Biochemist: The target is the HigA family addiction module antidote protein, from bacteria: MMRNQMRPIHPGEILREEFVVPFGMSGNALARALHVPANRINAILNESRNLTADTALRLARFFGTTPEFWMNLQKTYELRLAEVSTGVVIQRSIKPNQPGLASPDRSSSPKRSKKVA

The starting antibody Fv, with each chain numbered sequentially, is: VH: QVQLVQSGGGVVQPRRSLRLSCAASGFTFSDYGMHWVRQAPGKGLEWVAVISRKLNFKYYADSVKGRFTVSRDNSKNTLYLQMNSLRAEDTSVYYCARGARGPIDEEEEEPQLDTWGQGTLVTVSS VL: QPVLTQPPSASGSPGQRVTISCSGSSSNDDFSEVNWYQQLPGTAPKLLIYSDNKRASGVPDRFSGSKSGTSASLAISGLQSEDEAVYYCAALGLSPGYQLVFGGGTKLTVL

A model of the two together, with the target as the first chain:
């Protein structure tokens, strides 16, 4: 995670900055390796397209990660983006059912495990 | 001035271990993937290993997998190669080299292996 | 395992143009964009060309690269005696897992 925990981090940033660029791969070359259209990969790298489960499976196969590594990045991004954009409105307009009990213990980066690498 | 300075080589017996170091200066080390490349005497270049920037994803050539470990300490701007169970065919000059750093725009790829260390000789002999 | 094949040697006279080839071993070998490196005797390799055809900083424009299909070429025009070196192509193999592959090297002699 390259994050400042306050900003949303698109999974395309991680794919680009930890895999594609440091390893000297182009988006077009990666798309060929994954057997998908180039515009799918390039749009993810440009952070204009969500990373889907199908793409996560392909990336996991190619790079030897888990698919959950990629899906958790996408999930965290979507939540953080929604918090930044509509979080104040949601908090202002929706009253908690039981104040103080909705605080989940989610140190959950994915519960598991070193297999992410 | 961008620079990679290597240390840790030498003569070692088979089945023993060595650790190579590569100290970086003149650039933001944690922004770059890093590679090890070796060259046996009189032979061509052979890629050995790569490590990603901050999340430490690592890949190895089949010839060293299970015996060599690449690592980095971004707080010390230093790349390492731990070489265990050394064999005579591991005798080589070992180079560290800097990977690419991505541009903000996606239309240009960045140069890879654009800066190399001076090389460190490892001789494995009985 | 993917392989990049280069001729083991090449030669030319000063002022002439020389081309060094680099190709995958079969049509089923798929590679990323090609880089070219120069290694002068007793020194570390130096990047010349990246992304098939882009010159690295400080590299003279008489060095050029091109790629067509699975075959790449380094061309050196206006050959000079200091160009005598070993030249390597390199690319990423696109099989699962990371594999950076170097060609076997081409020793260029300037006559």
């Amino acid at each position: 995670m390259m994050r400042n925990q306050m900003r949303p981090i698109h999974p395309g940033e991680i794919l680009r900055e930890e895999f594609v660029v440091p390893f000297g791969m182009s988006g077009n070359a990666l798309a060929r390796a994954l057997h998908v259209p180039a515009n799918r990969i390039n749009a993810i790298l440009n952070e204009s397209r969500n990373l889907t489960a199908d793409t996560a499976l392909r990336l996991a196969r190619f790079f030897g990660t888990t698919p959950e590594f990629w899906m958790n990045l996408q999930k965290t991004y979507e939540l953080r983006l929604a918090e930044v954009s509509t979080g104040v409105v949601i908090q202002r307009s929706i009253k908690p059912n039981q104040p103080g009990l909705a605080s989940p213990d989610r140190s959950s980066s994915p519960k598991r495990s070193k297999k992410v690498a | 001035q961008v620079q990679l300075v290597q240390s840790g080589g030498g003569v070692v017996q088979p089945r023993r271990s060595l650790r190579l170091s590569c100290a970086a200066s003149g650039f933001t080390f944690s922004d770059y993937g890093m590679h090890w490349v070796r060259q046996a005497p009189g032979k061509g270049l052979e890629w050995v290993a790569v490590i990603s920037r901050k999340l430490n994803f690592k890949y190895y050539a089949d010839s060293v997998k299970g015996r060599f470990t690449v690592s980095r300490d971004n707080s010390k701007n230093t790349l390492y190669l731990q070489m265990n169970s050394l064999r005579a065919e591991d005798t080589s000059v070992y180079y560290c080299a800097r990977g690419a750093r991505g541009p903000i725009d996606e239309e240009e790829e960045e140069p890879q292996l654009d800066t190399w260390g001076q090389g460190t000789l490892v001789t494995v002999s009985s | 395992q993917p392989v990049l094949t280069q001729p083991p040697s090449a030669s030319g006279s000063p002022g002439q143009r020389v081309t060094i080839s680099c190709s995958g071993s079969s049509s089923n070998d798929d590679f990323s964009e090609v880089n070219w490196y120069q290694q002068l005797p007793g020194t570390a390799p130096k990047l010349l060309i990246y992304s098939d055809n882009k010159r690295a900083s400080g590299v003279p424009d008489r060095f050029s690269g091109s790629k067509s299909g699975t075959s790449a070429s380094l061309a050196i025009s206006g050959l000079q005696s200091e160009d005598e070196a070993v030249y390597y192509c390199a690319a990423l193999g696109l099989s699962p897992g990371y594999q950076l592959v170097f060609g076997g090297g081409t020793k260029l002699t300037v006559l």

Structural biologist: Every structure and binding outcome here is a computed prediction, not an assay result.

Biochemist: Is VH L55→Q + VL L94→I + VL S95→N bad news for binding?

Structural biologist: Yes, predicted binding is far worse. Originally, VH L55 lies against target E18, VL L94 against target A29 and R32, and VL S95 grazes target F62. The candidate has no reliable placement, so I can't single out a cause.

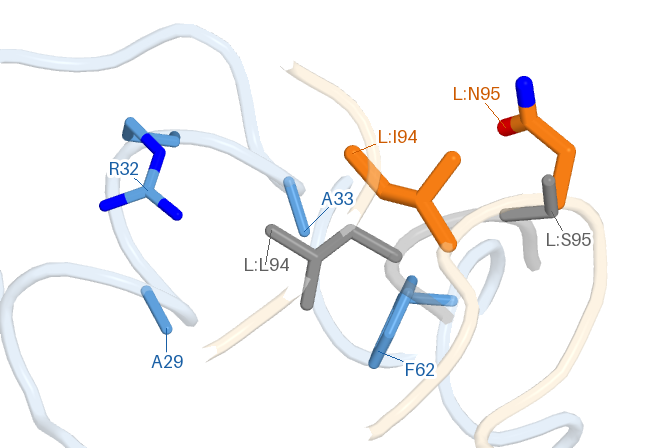
VL L94→I + S95→N overlaid on the earlier pose near target A29, R32 and F62, with old side chains gray, new ones orange and target residues blue. Each close-up shows one of several predicted models, with close polar atoms joined by dashes; the text counts only contacts that most of the models share.

Biochemist: Does VH R53→K + VH Y59→D + VL L92→G weaken or strengthen binding?

Structural biologist: It weakens predicted binding sharply, leaving no trustworthy pose. VH R53 forms a salt bridge with target E17, while VH Y59 covers target F23 and F63, and VL L92 meets target M25. Lysine keeps the charge, but the other substitutions remove hydrophobic bulk, a plausible cost.

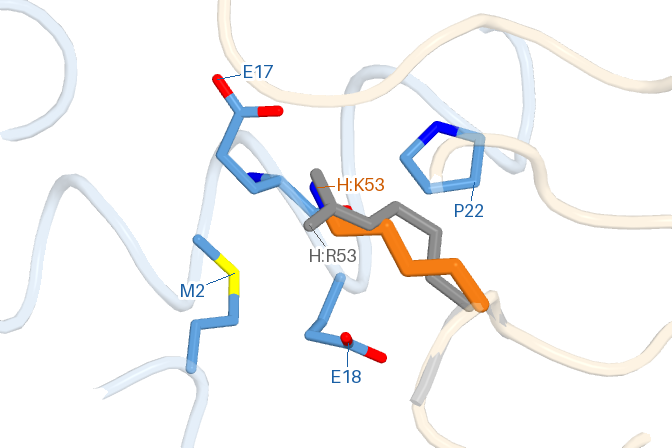
VH R53→K overlaid on the earlier pose near target E17, E18 and P22.

Biochemist: What's VL Y98→L likely to do?

Structural biologist: Likely enhance binding. Tyrosine touches target F23 and hydrogen-bonds to its backbone. Leucine gives up that bond but nestles among target F23, F62 and F63, suggesting this aromatic patch favors a compact hydrophobe. VL G97 loses its backbone bond to target F62, while VH H35 and Q112 gain bonds to target P22's backbone. This becomes the working design.

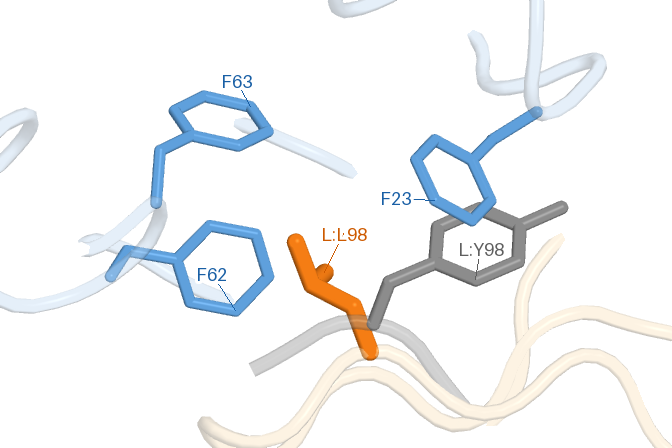
VL Y98→L beside target F23, F62 and F63.

Biochemist: What would you expect from VH S52→D + VH G102→L + VL S32→R?

Structural biologist: Much weaker binding, with no dependable pose. VH S52 hydrogen-bonds to target E18, VH G102 skims target E17 and V21, and VL S32 skims target A29 and R32. Aspartate near glutamate and arginine near arginine could both repel.

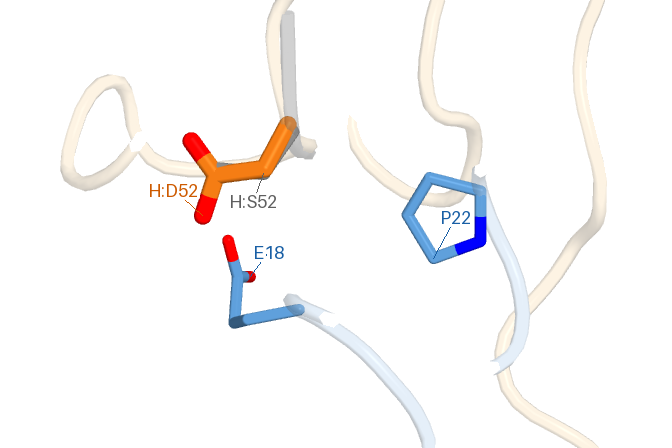
VH S52→D overlaid on the earlier pose near target E18 and P22.

Biochemist: Is VH P103→V + VH I104→V + VH E106→Y bad news?

Structural biologist: No, the prediction improves. VH E106 rests against target N46, whereas tyrosine reaches target R16, N42 and L45, although VH H35 loses its bond. The valines only brush target E17 and R16. The ring's broad surface may explain the gain, but it isn't isolated. All three join the working design.

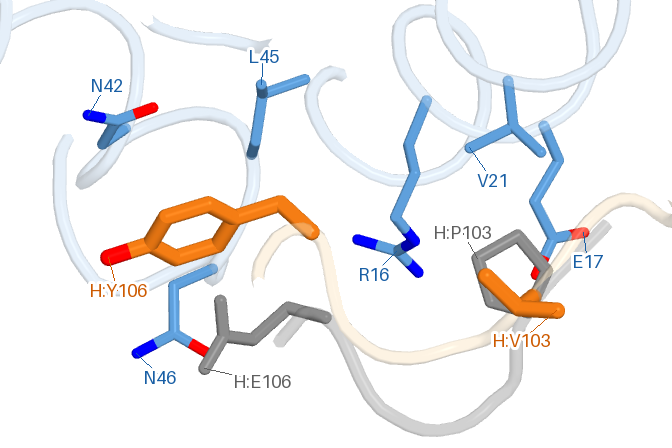
VH E106→Y + P103→V near target R16, E17, N42, L45 and N46.

Biochemist: Does VH S52→V + VL F31→L + VL S95→N weaken or strengthen binding?

Structural biologist: It greatly weakens predicted binding, and the placement becomes uncertain. Valine cannot reproduce VH S52's side-chain hydrogen bond to target E18, which may matter. However, VL F31, whose backbone bonds to target R32, and VL S95, near target F62, also change.

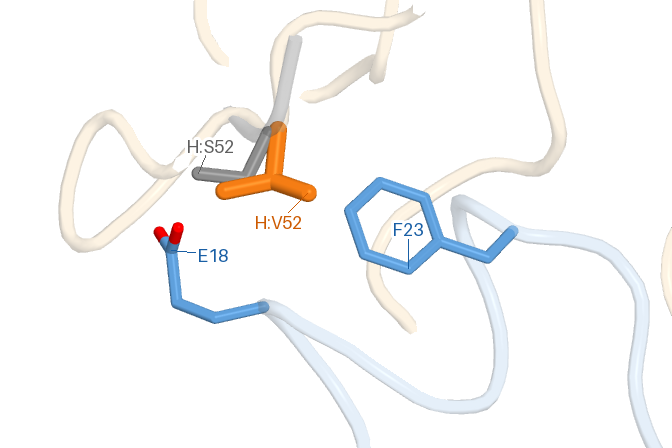
VH S52→V overlaid on the earlier pose near target E18 and F23.

Biochemist: What's VH Y106→W + VL L92→P + VL L98→I likely to do?

Structural biologist: Likely diminish binding severely. Tryptophan keeps target R16 and L45 and bonds to target N46, and isoleucine stays in the phenylalanine patch. But proline retains little of VL L92's contact with target M25, and VL D30 and F31 both release target R32. Those losses may outweigh the gains.

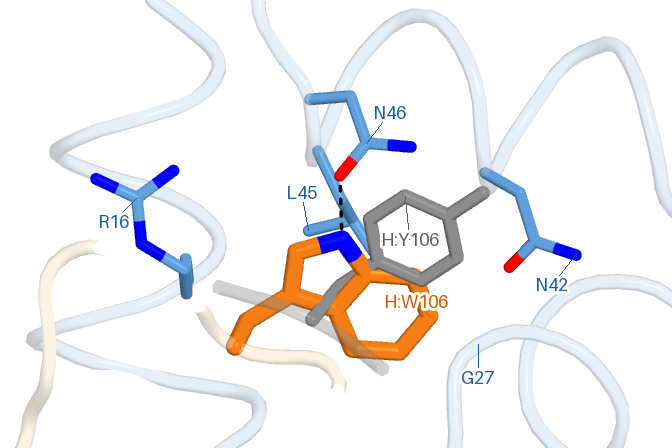
VH Y106→W among target R16, G27, N42, L45 and N46.

Biochemist: What would you expect from VH G33→K + VH R53→E + VL E33→P?

Structural biologist: Far weaker binding, without a credible pose. Reversing VH R53's charge sets an acid against target E17 and E18. Lysine adds bulk where VH G33 approaches target P22, and proline cannot make VL E33's hydrogen bond to target S26. Any could contribute.

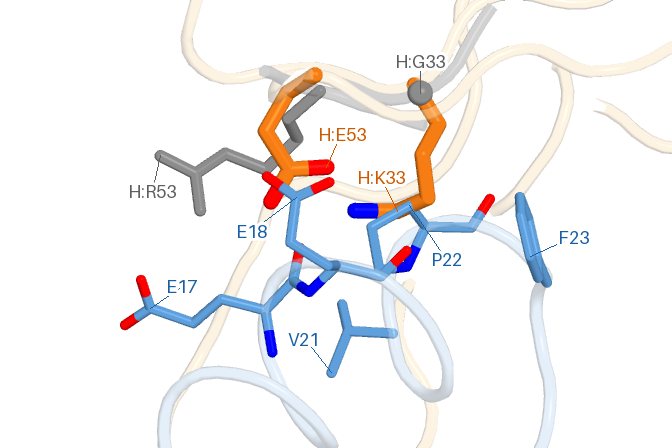
VH R53→E + G33→K overlaid on the earlier pose near target E17, E18 and P22.

Biochemist: Is VH D105→N bad news?

Structural biologist: Neither good nor bad, by prediction. Neither side chain holds a lasting contact with the target, so the charge seems unimportant here. The working design stays.

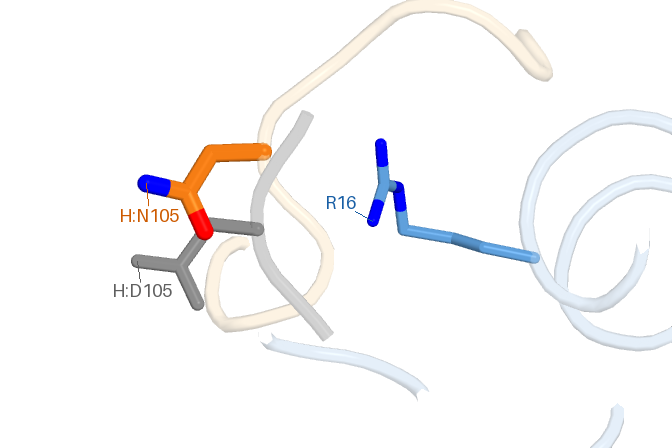
VH D105→N with target R16.

Biochemist: Does VH G33→L weaken or strengthen binding?

Structural biologist: It weakens it drastically in the model. Glycine only grazes target P22, while leucine presses against target P22 and F23. Yet VH S52 loses target E18, and VH R53 no longer lies against target E17. I infer that bulk here displaces the neighboring loop, which would also fit the lysine candidate.

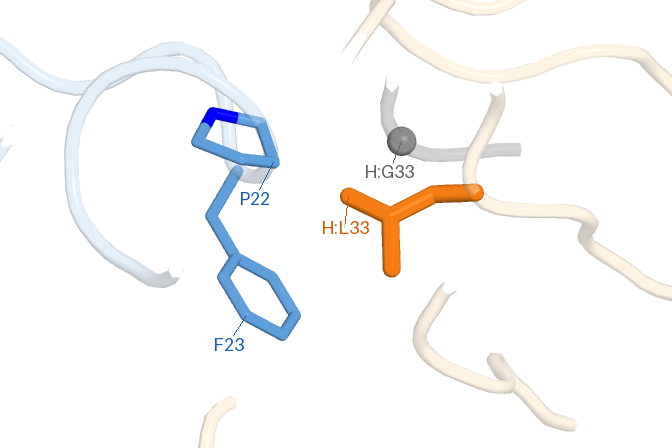
VH G33→L beside target P22 and F23.

Biochemist: What's VH Y59→S likely to do?

Structural biologist: Likely diminish binding greatly. Tyrosine covers target F23 and F63 and hydrogen-bonds to the latter's backbone. Serine keeps a hydroxyl but makes no lasting contact. The ring's reach and surface seem essential, consistent with the earlier aspartate.

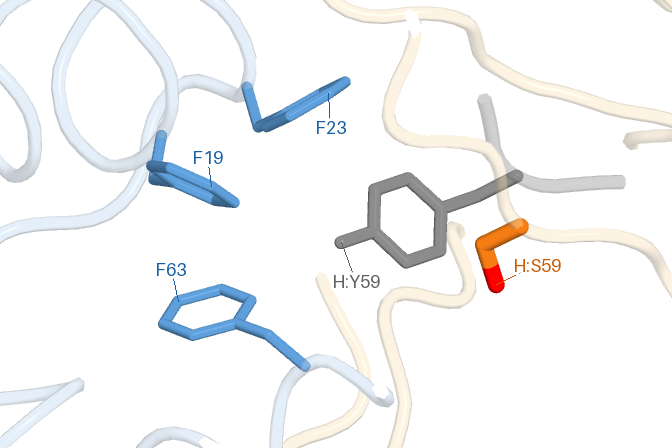
VH Y59→S near target F19, F23 and F63.

Biochemist: What would you expect from VH G99→I + VH D105→N + VL F31→W?

Structural biologist: Stronger binding, probably. VH G99 hardly reaches target P22, whereas isoleucine sits against target P22 and G24. VH N105 stays clear, and VL W31 keeps the backbone bond to target R32. VH R101 gains a salt bridge with target E17 and VH H35 regains its bond, though VL D30 loses its bridge to target R32. Filling a gap may help, but the credit is shared. All three enter the working design.

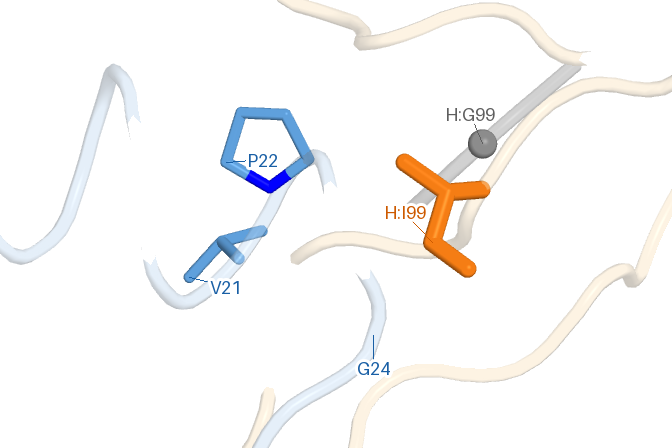
VH G99→I beside target V21, P22 and G24.

Biochemist: Is VH N56→G + VH I99→G + VH E108→D bad news?

Structural biologist: Yes, predicted binding falls. Glycine at VH 99 surrenders target P22 and G24, and VH R101's salt bridge disappears. VH 56 still skims target E18, while VH 108 loses faint contacts with target S26 and N28. That supports a role for isoleucine without isolating it.

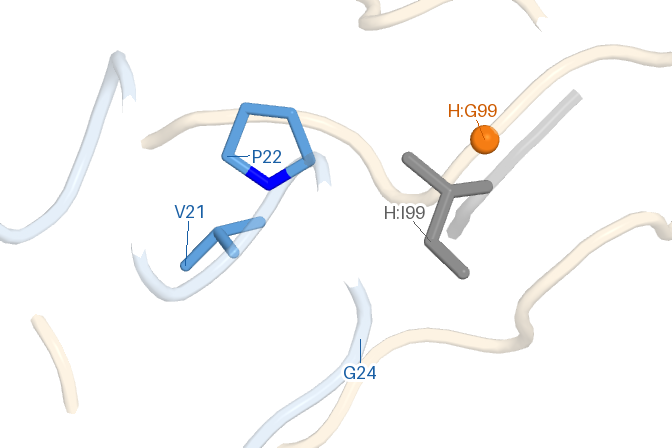
VH I99→G near target V21, P22 and G24.

Biochemist: Does VH R53→G weaken or strengthen binding?

Structural biologist: It weakens it in the prediction. Arginine pairs with target E17 and bonds through its backbone to target E18; glycine merely brushes the latter. This acidic patch appears to favor the long, positive side chain. The lysine and glutamate candidates fit that, though both carry other substitutions.

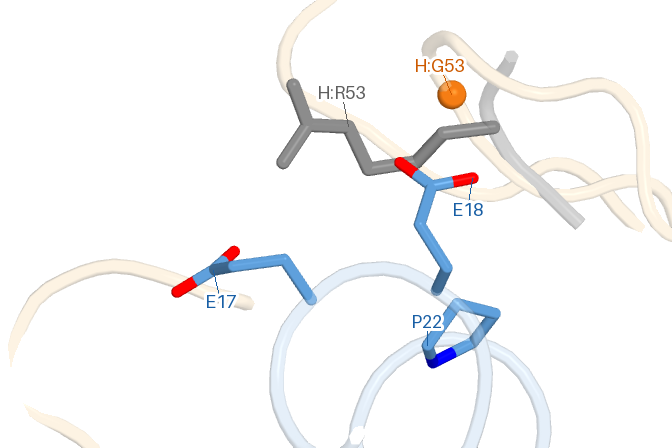
VH R53→G near target E17, E18 and P22.

Biochemist: What's VH E109→Y likely to do?

Structural biologist: Likely diminish binding. Glutamate lightly touches target M25 and S26. Tyrosine gains target V21 and a backbone bond to target S26, but VH P111 loses target V21 and VH E107 loses its backbone-to-backbone bond with target N28. The ring seems to compete with its own neighbors.

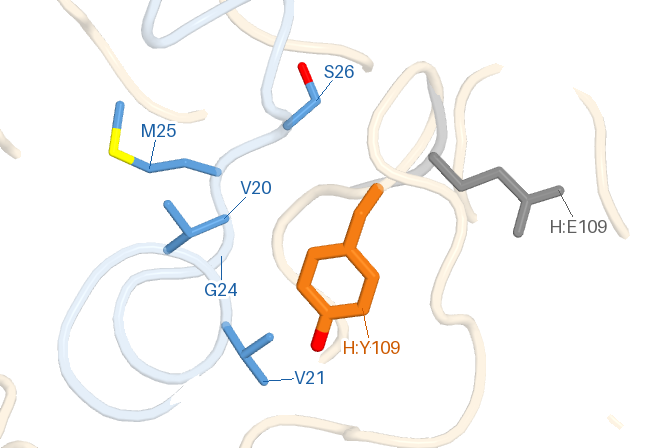
VH E109→Y near target V21, M25 and S26.

Biochemist: What would you expect from VH E108→S + VH L113→E + VL S32→T?

Structural biologist: Roughly unchanged binding. VH 108 drops its faint contacts, VH 113 stays off the target, and VL T32 settles against target A29, which serine only skims. VH R101 and G102 gain target V21, while VH I99 loses target P22 and G24. These shifts may cancel. The working design stays.

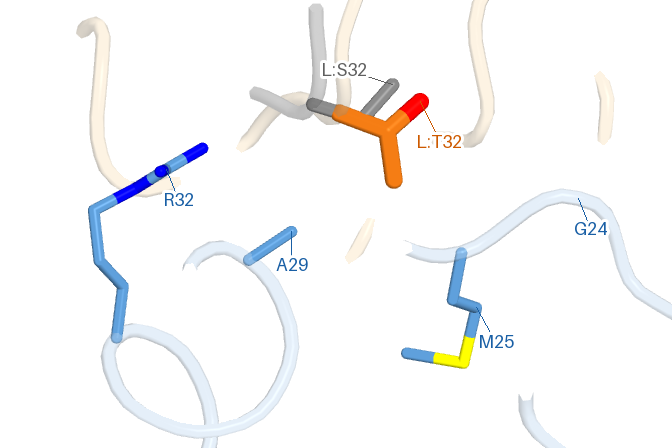
VL S32→T near target M25, A29 and R32.

Biochemist: Which design comes out best overall?

Structural biologist: The working design, carrying VH G99→I + P103→V + I104→V + D105→N + E106→Y and VL F31→W + Y98→L. Its interface is confidently modelled, and it is predicted to bind far better than the start: VH: QVQLVQSGGGVVQPRRSLRLSCAASGFTFSDYGMHWVRQAPGKGLEWVAVISRKLNFKYYADSVKGRFTVSRDNSKNTLYLQMNSLRAEDTSVYYCARIARGVVNYEEEEPQLDTWGQGTLVTVSS VL: QPVLTQPPSASGSPGQRVTISCSGSSSNDDWSEVNWYQQLPGTAPKLLIYSDNKRASGVPDRFSGSKSGTSASLAISGLQSEDEAVYYCAALGLSPGLQLVFGGGTKLTVL

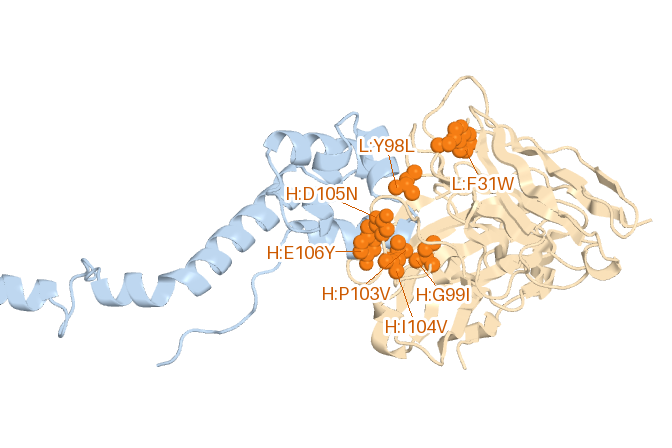
The final complex, with the target pale blue, the binder pale orange and side chains differing from the start as orange spheres.

Biochemist: What does this target want from a binder?

Structural biologist: The predictions favor hydrophobic cover for target F19, F23, F62 and F63, from aromatic VH F57 and Y59 and compact VL L98. Target E17 and E18 suit positive VH R53 and R101, plus the small hydroxyl of VH S52 and backbone bonds from VH 53 to 55.

With less certainty, they favor isoleucine at VH 99 against target P22, tyrosine at VH 106 against target R16 and V21, and leucine at VL 92 against target M25. VL W31's backbone and VL E33 hold target R32 and S26.

They disfavor bulk at VH 33, a ring at VH 109, shrinking VH 53 or 59, and probably acids facing the target's glutamates. New contacts seem to help only when the neighbors keep their key ones.